# Fitting a minibinder to a YdhG-like protein

The target is a YdhG-like domain-containing protein, or possibly one domain of it: MTIAETIDDYIAKQNTWQSEQLAEFRKLVLSNDAVQEAWKWSVPVFLVEGKLVCAMSTFKDHIKFNFFQGASLHDQAGLFNSGLDSKQHRSINTSTGEVIDWPKLQQLVDEATTYAKGA

The starting binder is a helical miniprotein of 71 residues: MTKEEILEIAEDKLDYFYVRKGDFDPETELLINEIISFIDELKKSKNVSEETIREFFRLLREFEKEVKKLQ

The site on the target combines strand residues, including Lys40, Val43, Phe59, His62 and Lys64, with loop residues such as Trp41, Phe68, Ser86 and His89. The binder meets it with helix 1 and the loop that follows. Nothing here comes from measurement: every structure and every effect on binding is a prediction.

Each mutant is built from the best design so far, the incumbent, and compared with it. Mutated residues always belong to the binder.

## Helix 1 and the aromatic patch

Could Asp12 to Glu, Val19 to Met and Arg20 to Glu cost the binder some of its grip? Yes, the predicted grip loosens dramatically. In the starting design, Asp12 forms a salt bridge with the target's Lys40, Val19 rests against its Trp41 and Phe68, and Arg20 hydrogen-bonds to the Trp41 backbone. The mutant has no reliable pose, so its contacts are unknown. Two side chains lengthen and a charge reverses, but the blame cannot be divided among them.

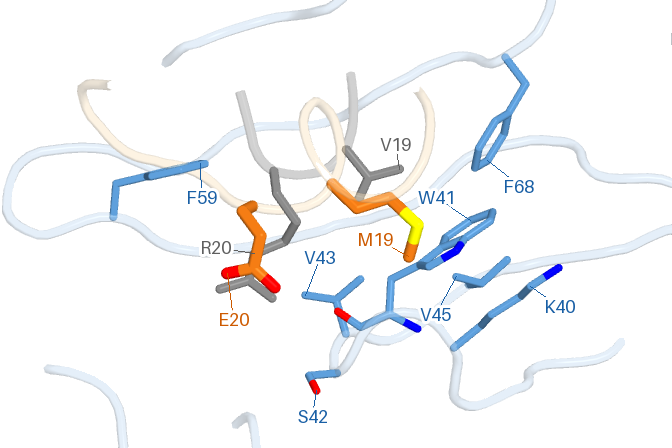
Val19 to Met and Arg20 to Glu, laid onto the starting pose near the target's Trp41 and Phe68, with old side chains gray, new ones orange and target residues blue. In every panel, a dashed line is a polar contact in that particular model; only those that persist from model to model count as bonds in the text.

How does a mutant with Asp15 to Ile, Tyr16 to Phe and Val19 to Trp stack up against the incumbent? It is predicted to fall far behind. All three original residues touch the target's Trp41, and Asp15 also lies against its Phe68 and hydrogen-bonds to its His89. Isoleucine's side chain cannot make that bond, and tryptophan needs much more room than valine. Either could matter, though no dependable pose emerges to check against.

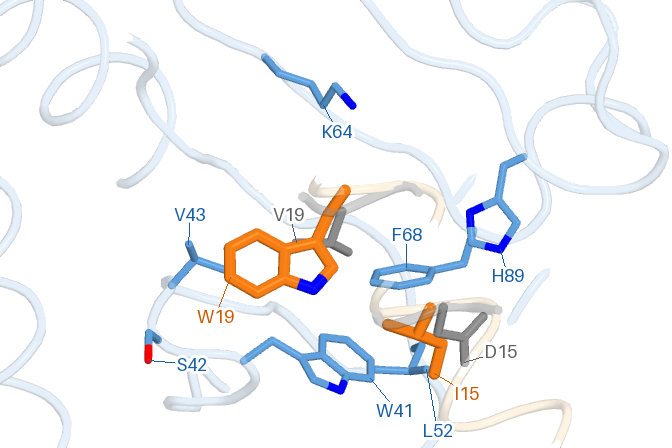
Val19 to Trp and Asp15 to Ile, laid onto the starting pose beside the target's Trp41, Phe68 and His89.

What should we expect from Asp12 to Asn with Tyr18 to Arg? Binding is likely to be severely impaired. Asparagine lacks the charge that pairs Asp12 with the target's Lys40. Tyr18 lies against the target's Ser86 and His89 and has a backbone hydrogen bond with its Lys64, so arginine would bring positive charge near a lysine. Both explanations are conjecture, since the mutant cannot be placed with confidence.

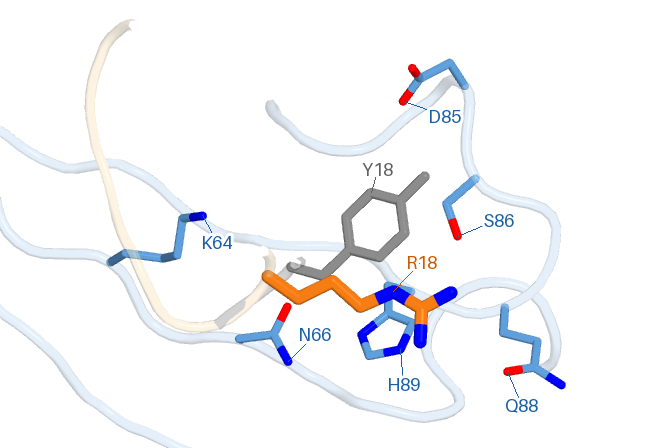
Tyr18 to Arg, laid onto the starting pose near the target's Lys64, Ser86 and His89.

What happens if we go with Asp12 to Phe and Val19 to Ile? Predicted binding gets much weaker, and the pose is again uncertain. Phenylalanine cannot form the salt bridge to the target's Lys40, while isoleucine adds a carbon beside its Trp41 and Phe68. The second mutation looks milder, but this pairing cannot show that it is harmless.

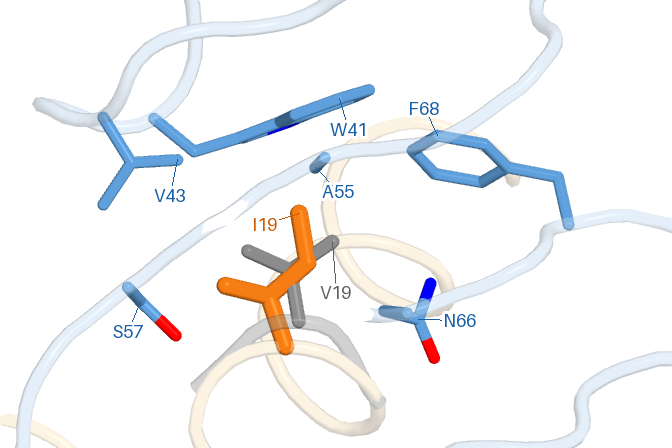
Val19 to Ile among the target's Trp41, Val43 and Phe68.

Do Glu11 to Lys, Leu14 to Gly and Val19 to Ala add up to a gain in affinity? No, computed affinity drops steeply, with no trustworthy pose. Glu11 and Leu14 only graze the target's Gln88, and Leu14 its His89 too. However, glycine tends to destabilize helices, and alanine offers the target's aromatic rings less surface than valine, so the loss could come from the fold or the interface.

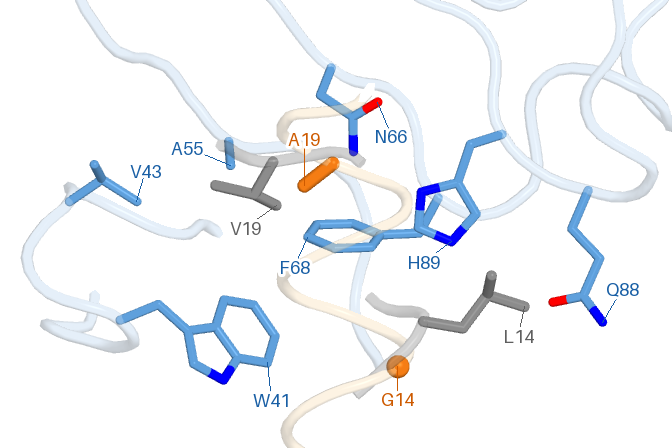
Val19 to Ala and Leu14 to Gly, with the target's Trp41, Phe68, Gln88 and His89.

Could Glu11 to Ala, Asp15 to Phe and Tyr16 to Arg loosen the binder's hold? Yes, the modelled hold weakens greatly, and the binder finds no convincing position. Glu11 is peripheral, but Asp15 and Tyr16 both sit against the target's Trp41. Like isoleucine earlier, phenylalanine at 15 cannot keep the hydrogen bond to the target's His89, which makes it a suspect, though an unproven one.

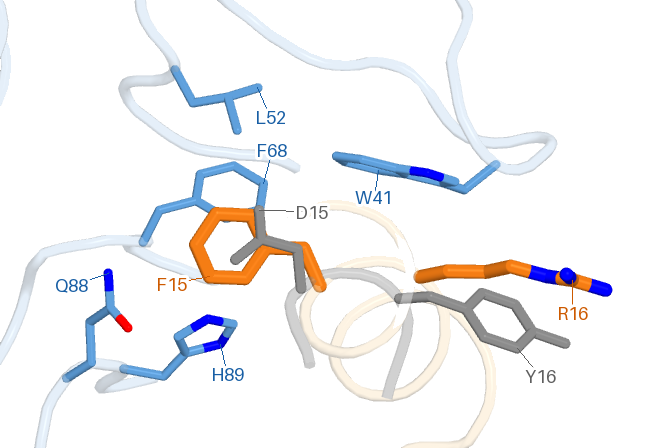
Asp15 to Phe and Tyr16 to Arg beside the target's Trp41, Phe68 and His89.

How does Tyr16 to Glu alone compare with the incumbent? The two are roughly level in predicted binding. Glutamate lies against the target's Trp41 as tyrosine did, while the binder's Asp12 picks up contact with that ring and Val19 reaches the target's Ala55. An aromatic ring seems dispensable at 16 in this setting. The starting design stays in place.

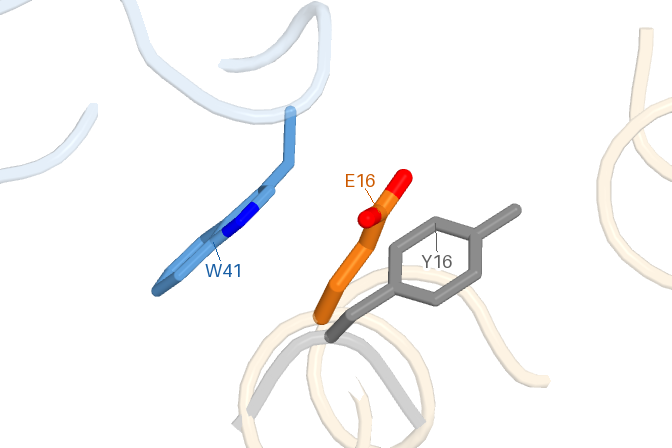
Tyr16 to Glu next to the target's Trp41.

## Helices 2 and 3

What is the expected outcome of Glu62 to Lys, in helix 3? Binding is likely improved. Neither residue makes lasting contact with the target, so contacts do not explain the gain. The charge reversal might act through the binder's own stability or through longer-range electrostatics. This mutant becomes the incumbent.

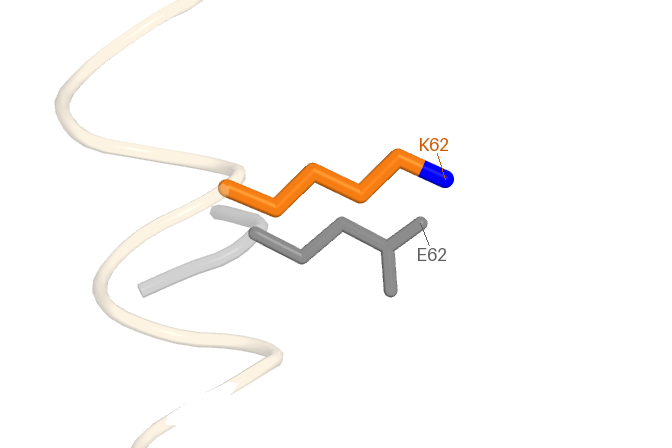
Glu62 to Lys, with no target residue close enough to be drawn.

What does Lys43 to Arg, in helix 2, do to binding? It weakens it, according to the prediction. Lysine only brushes the target's Gln88, whereas arginine hydrogen-bonds to it. An added bond need not be a net gain, perhaps because fixing a flexible, well-hydrated side chain has its own cost. Lys43 stays.

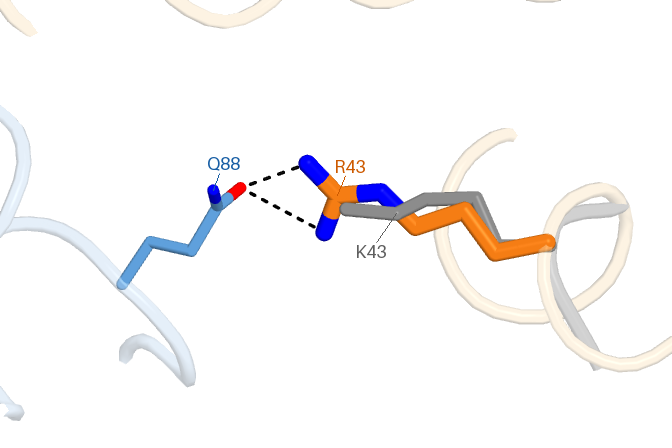
Lys43 to Arg beside the target's Gln88.

## The end of helix 1 and its loop

Does Arg20 to Tyr with Asp23 to Glu raise affinity? Yes, predicted affinity improves. Tyr20 keeps the hydrogen bond to the target's Trp41 backbone and adds packing against its Phe59. In the binder's loop, Asp23 touched only Phe59, but the longer Glu23 also hydrogen-bonds to the target's His62 and lies along its Lys64, forming a salt bridge.

Elsewhere, the binder's Asp15 gains contact with the target's Leu52, and Tyr18 loses its backbone bond with Lys64. A ring beside a ring and an acid beside a lysine both make chemical sense, but the credit belongs to the pair. Both are carried forward.

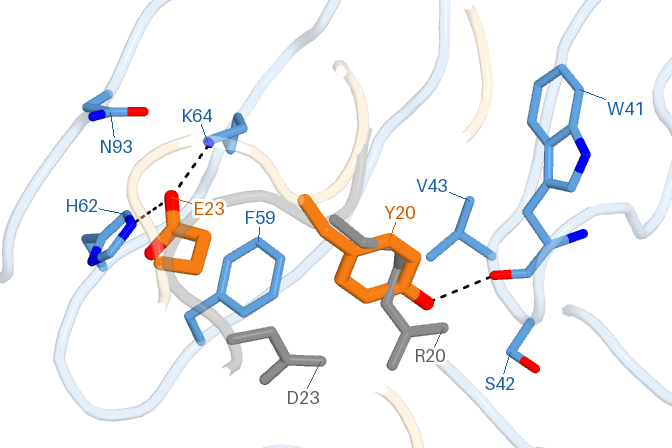
Arg20 to Tyr and Asp23 to Glu, with the target's Trp41, Phe59, His62 and Lys64.

## The rim by Gln88 and His89

Could Leu14 to Asp cost the binder some grip? Yes, the computed grip loosens. Leucine just reaches the target's His89, and aspartate touches His89 and Gln88 only lightly. So small a contact change explains little, although aspartate is generally a poorer helix former. The incumbent stands.

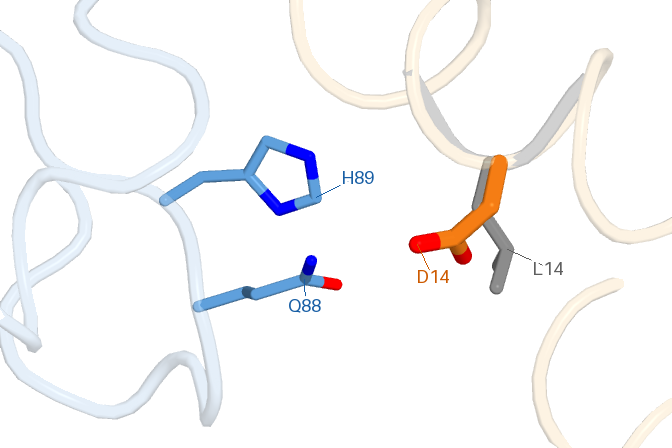
Leu14 to Asp near the target's Gln88 and His89.

How does Leu14 to Asp stack up when joined by Tyr16 to Glu and Val19 to Ile? It is predicted to trail the incumbent. Asp14 remains marginal, and Glu16 stays against the target's Trp41. Ile19 keeps valine's contacts with the target's Trp41, Val43 and Phe68 and adds a backbone hydrogen bond with its Lys64. The binder's Asp12 now touches and hydrogen-bonds to Trp41, and its Gln71 bonds to the target's Ser42. These additions do not make up the deficit.

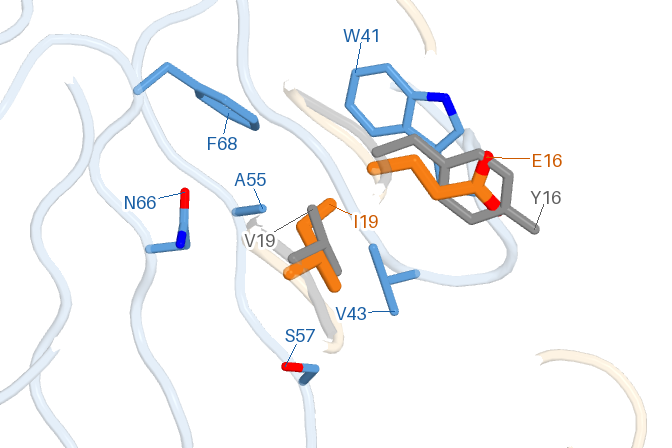
Val19 to Ile and Tyr16 to Glu, with the target's Trp41, Val43 and Phe68.

What should we expect from Leu14 to Asp with Phe17 to Ala and Leu42 to Ile? Binding is likely improved. Asp14 still only skims the target's Gln88 and His89, and neither position 17 in helix 1 nor 42 in helix 2 holds a steady target contact, before or after. Yet the binder's Tyr18 and Val19 both gain backbone hydrogen bonds with the target's Lys64, while Glu23 gives up packing against that lysine but keeps the salt bridge.

Since Asp14 alone was unfavorable, its companions appear to matter, possibly by changing how helix 1 settles. All three mutations enter the incumbent.

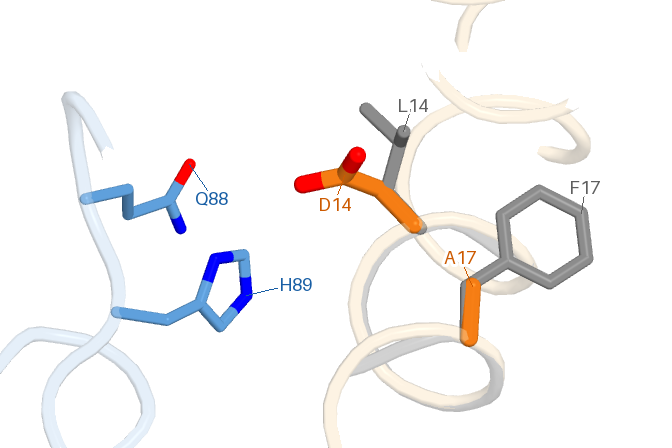
Leu14 to Asp and Phe17 to Ala, with the target's Gln88 and His89.

## Around Lys64 and Trp41

What happens if we revert Asp14 to Leu and Glu23 to Asp? Modelled binding gets much weaker. Leu14 loses the light touch on the target's Gln88. Asp23 keeps the contacts with the target's Phe59 and His62, but the salt bridge to its Lys64 disappears. This mutant alone cannot say which reversion costs more.

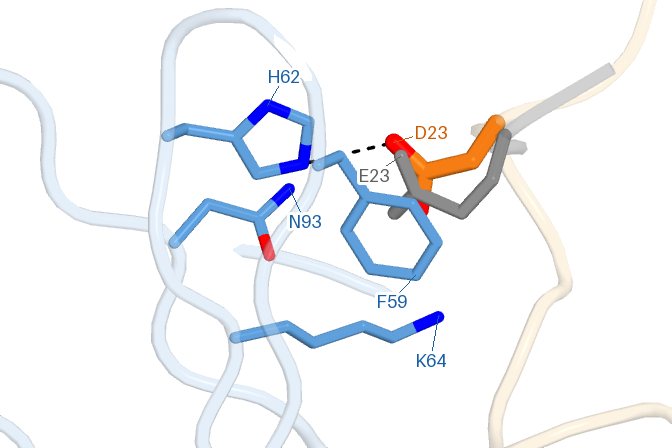
Glu23 to Asp near the target's Phe59, His62 and Lys64.

Is Tyr18 to Gln a gain-of-affinity mutation? No, it reduces predicted affinity. Glutamine still meets the target's His89 but loses its Ser86 and the backbone bond with its Lys64. The binder's Val19 also loses its own Lys64 bond and its contact with the target's Val43, although Glu23 packs against Lys64 again. The tyrosine ring probably helps seat this whole turn of helix, and it stays.

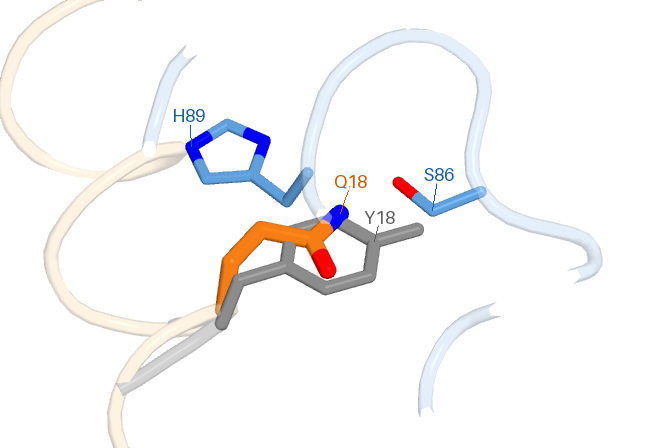
Tyr18 to Gln beside the target's Ser86 and His89.

Could Asp12 to Trp, Glu23 to Phe and Gln71 to Asn weaken the binder's hold? Yes, the predicted loss is large, and no credible pose remains. Bulky neutral rings replace the acids that pair with the target's Lys40 and Lys64. Gln71, at the binder's tip, only grazes the target's Ser42, so the lost charges are the likelier cause.

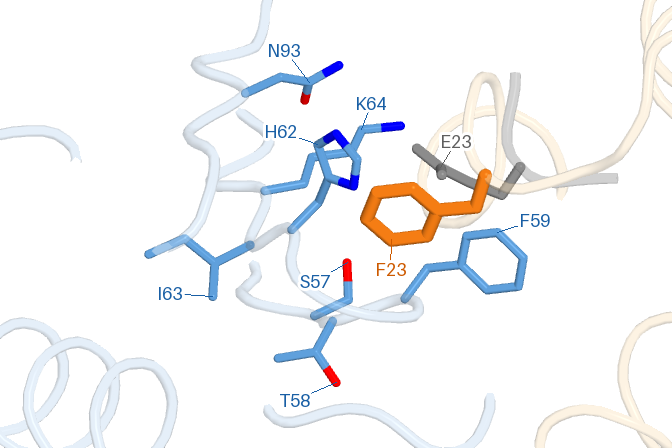
Glu23 to Phe among the target's Phe59, His62 and Lys64.

How does Glu23 to Asp by itself compare with the incumbent? It comes out behind in the prediction. This time Asp23 keeps the salt bridge to the target's Lys64 and the bond to its His62, packs against both as well as Phe59, and adds a hydrogen bond to its Asn93. The contacts do not account for the loss, though the shorter side chain may need a less comfortable geometry to make them. The double reversion fared worse still, suggesting that Asp14 is useful in this background.

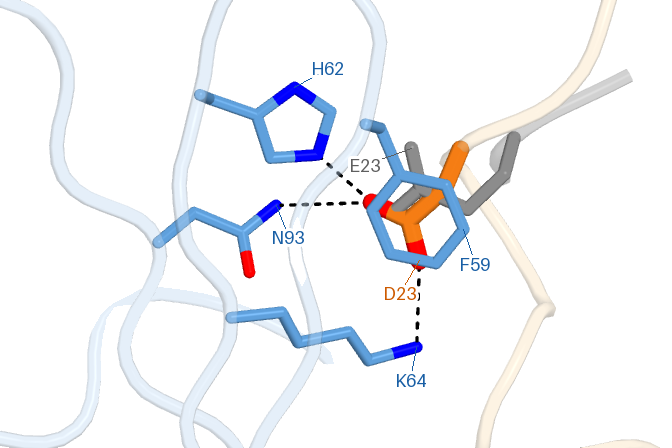
Glu23 to Asp with the target's Phe59, His62, Lys64 and Asn93.

What is the expected outcome of Tyr16 to Gln with Val19 to Ile? Binding is likely impaired. Gln16 stays against the target's Trp41, and Ile19 retains Trp41, Phe68 and the Lys64 backbone bond but loses Val43. The binder's Asp15 loses the target's Leu52, and Tyr18 its bond with Lys64. New contacts from the binder's Asp12, Glu23 and Gln71, to the target's Trp41, Lys64 and Ser42 respectively, do not compensate. The helix may have shifted, but neither mutation is isolated as the cause.

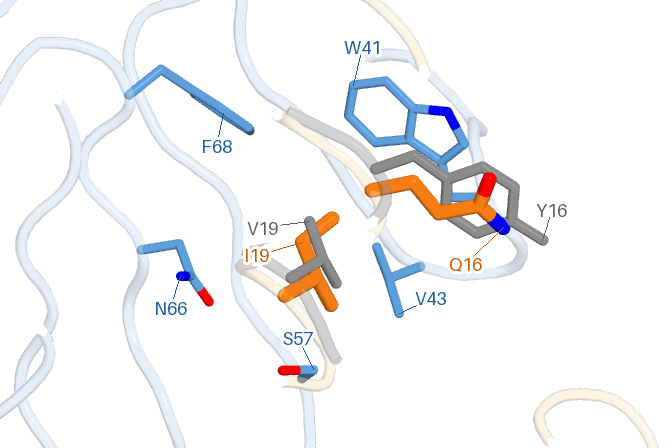
Val19 to Ile and Tyr16 to Gln, with the target's Trp41, Val43 and Phe68.

## The whole interface

The best design carries Leu14 to Asp, Phe17 to Ala, Arg20 to Tyr, Asp23 to Glu, Leu42 to Ile and Glu62 to Lys. It is predicted to bind far better than the start, with a confidently modelled interface.

Its sequence is: MTKEEILEIAEDKDDYAYVYKGEFDPETELLINEIISFIDEIKKSKNVSEETIREFFRLLRKFEKEVKKLQ

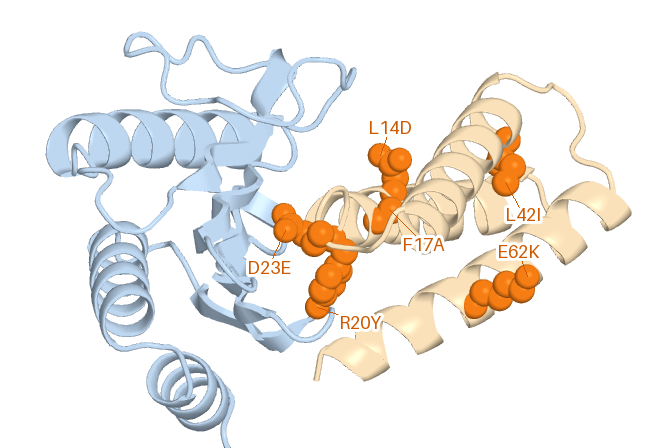
The final complex, with the target pale blue, the binder pale orange and side chains that differ from the start as orange spheres.

The predictions favor a helix that covers the target's Trp41 and Phe68, flanked by acids for its lysines: Asp12 for Lys40, and Glu23, in preference to aspartate, for Lys64 and His62. Between them they favor Asp15 bonding to the target's His89, a compact Val19 against its Trp41, Val43 and Phe68, Tyr18 on its Ser86 and His89, and Tyr20 spanning its Trp41 and Phe59. Backbone hydrogen bonds also tie the binder's Tyr18, Val19 and Lys21 to the target's Lys64. Position 16 looks more tolerant, while Asp14 is favored only alongside Ala17 and Ile42, and Lys62 helps without a steady contact.

The predictions argue against glutamine at 18 and arginine at 43. They also discourage hydrophobic replacements at 12, 15 or 23 and resizing Val19, although those mutations appear only in combinations. Above all, they favor judging a mutation in the whole design, since extra contacts repeatedly come with weaker predicted binding.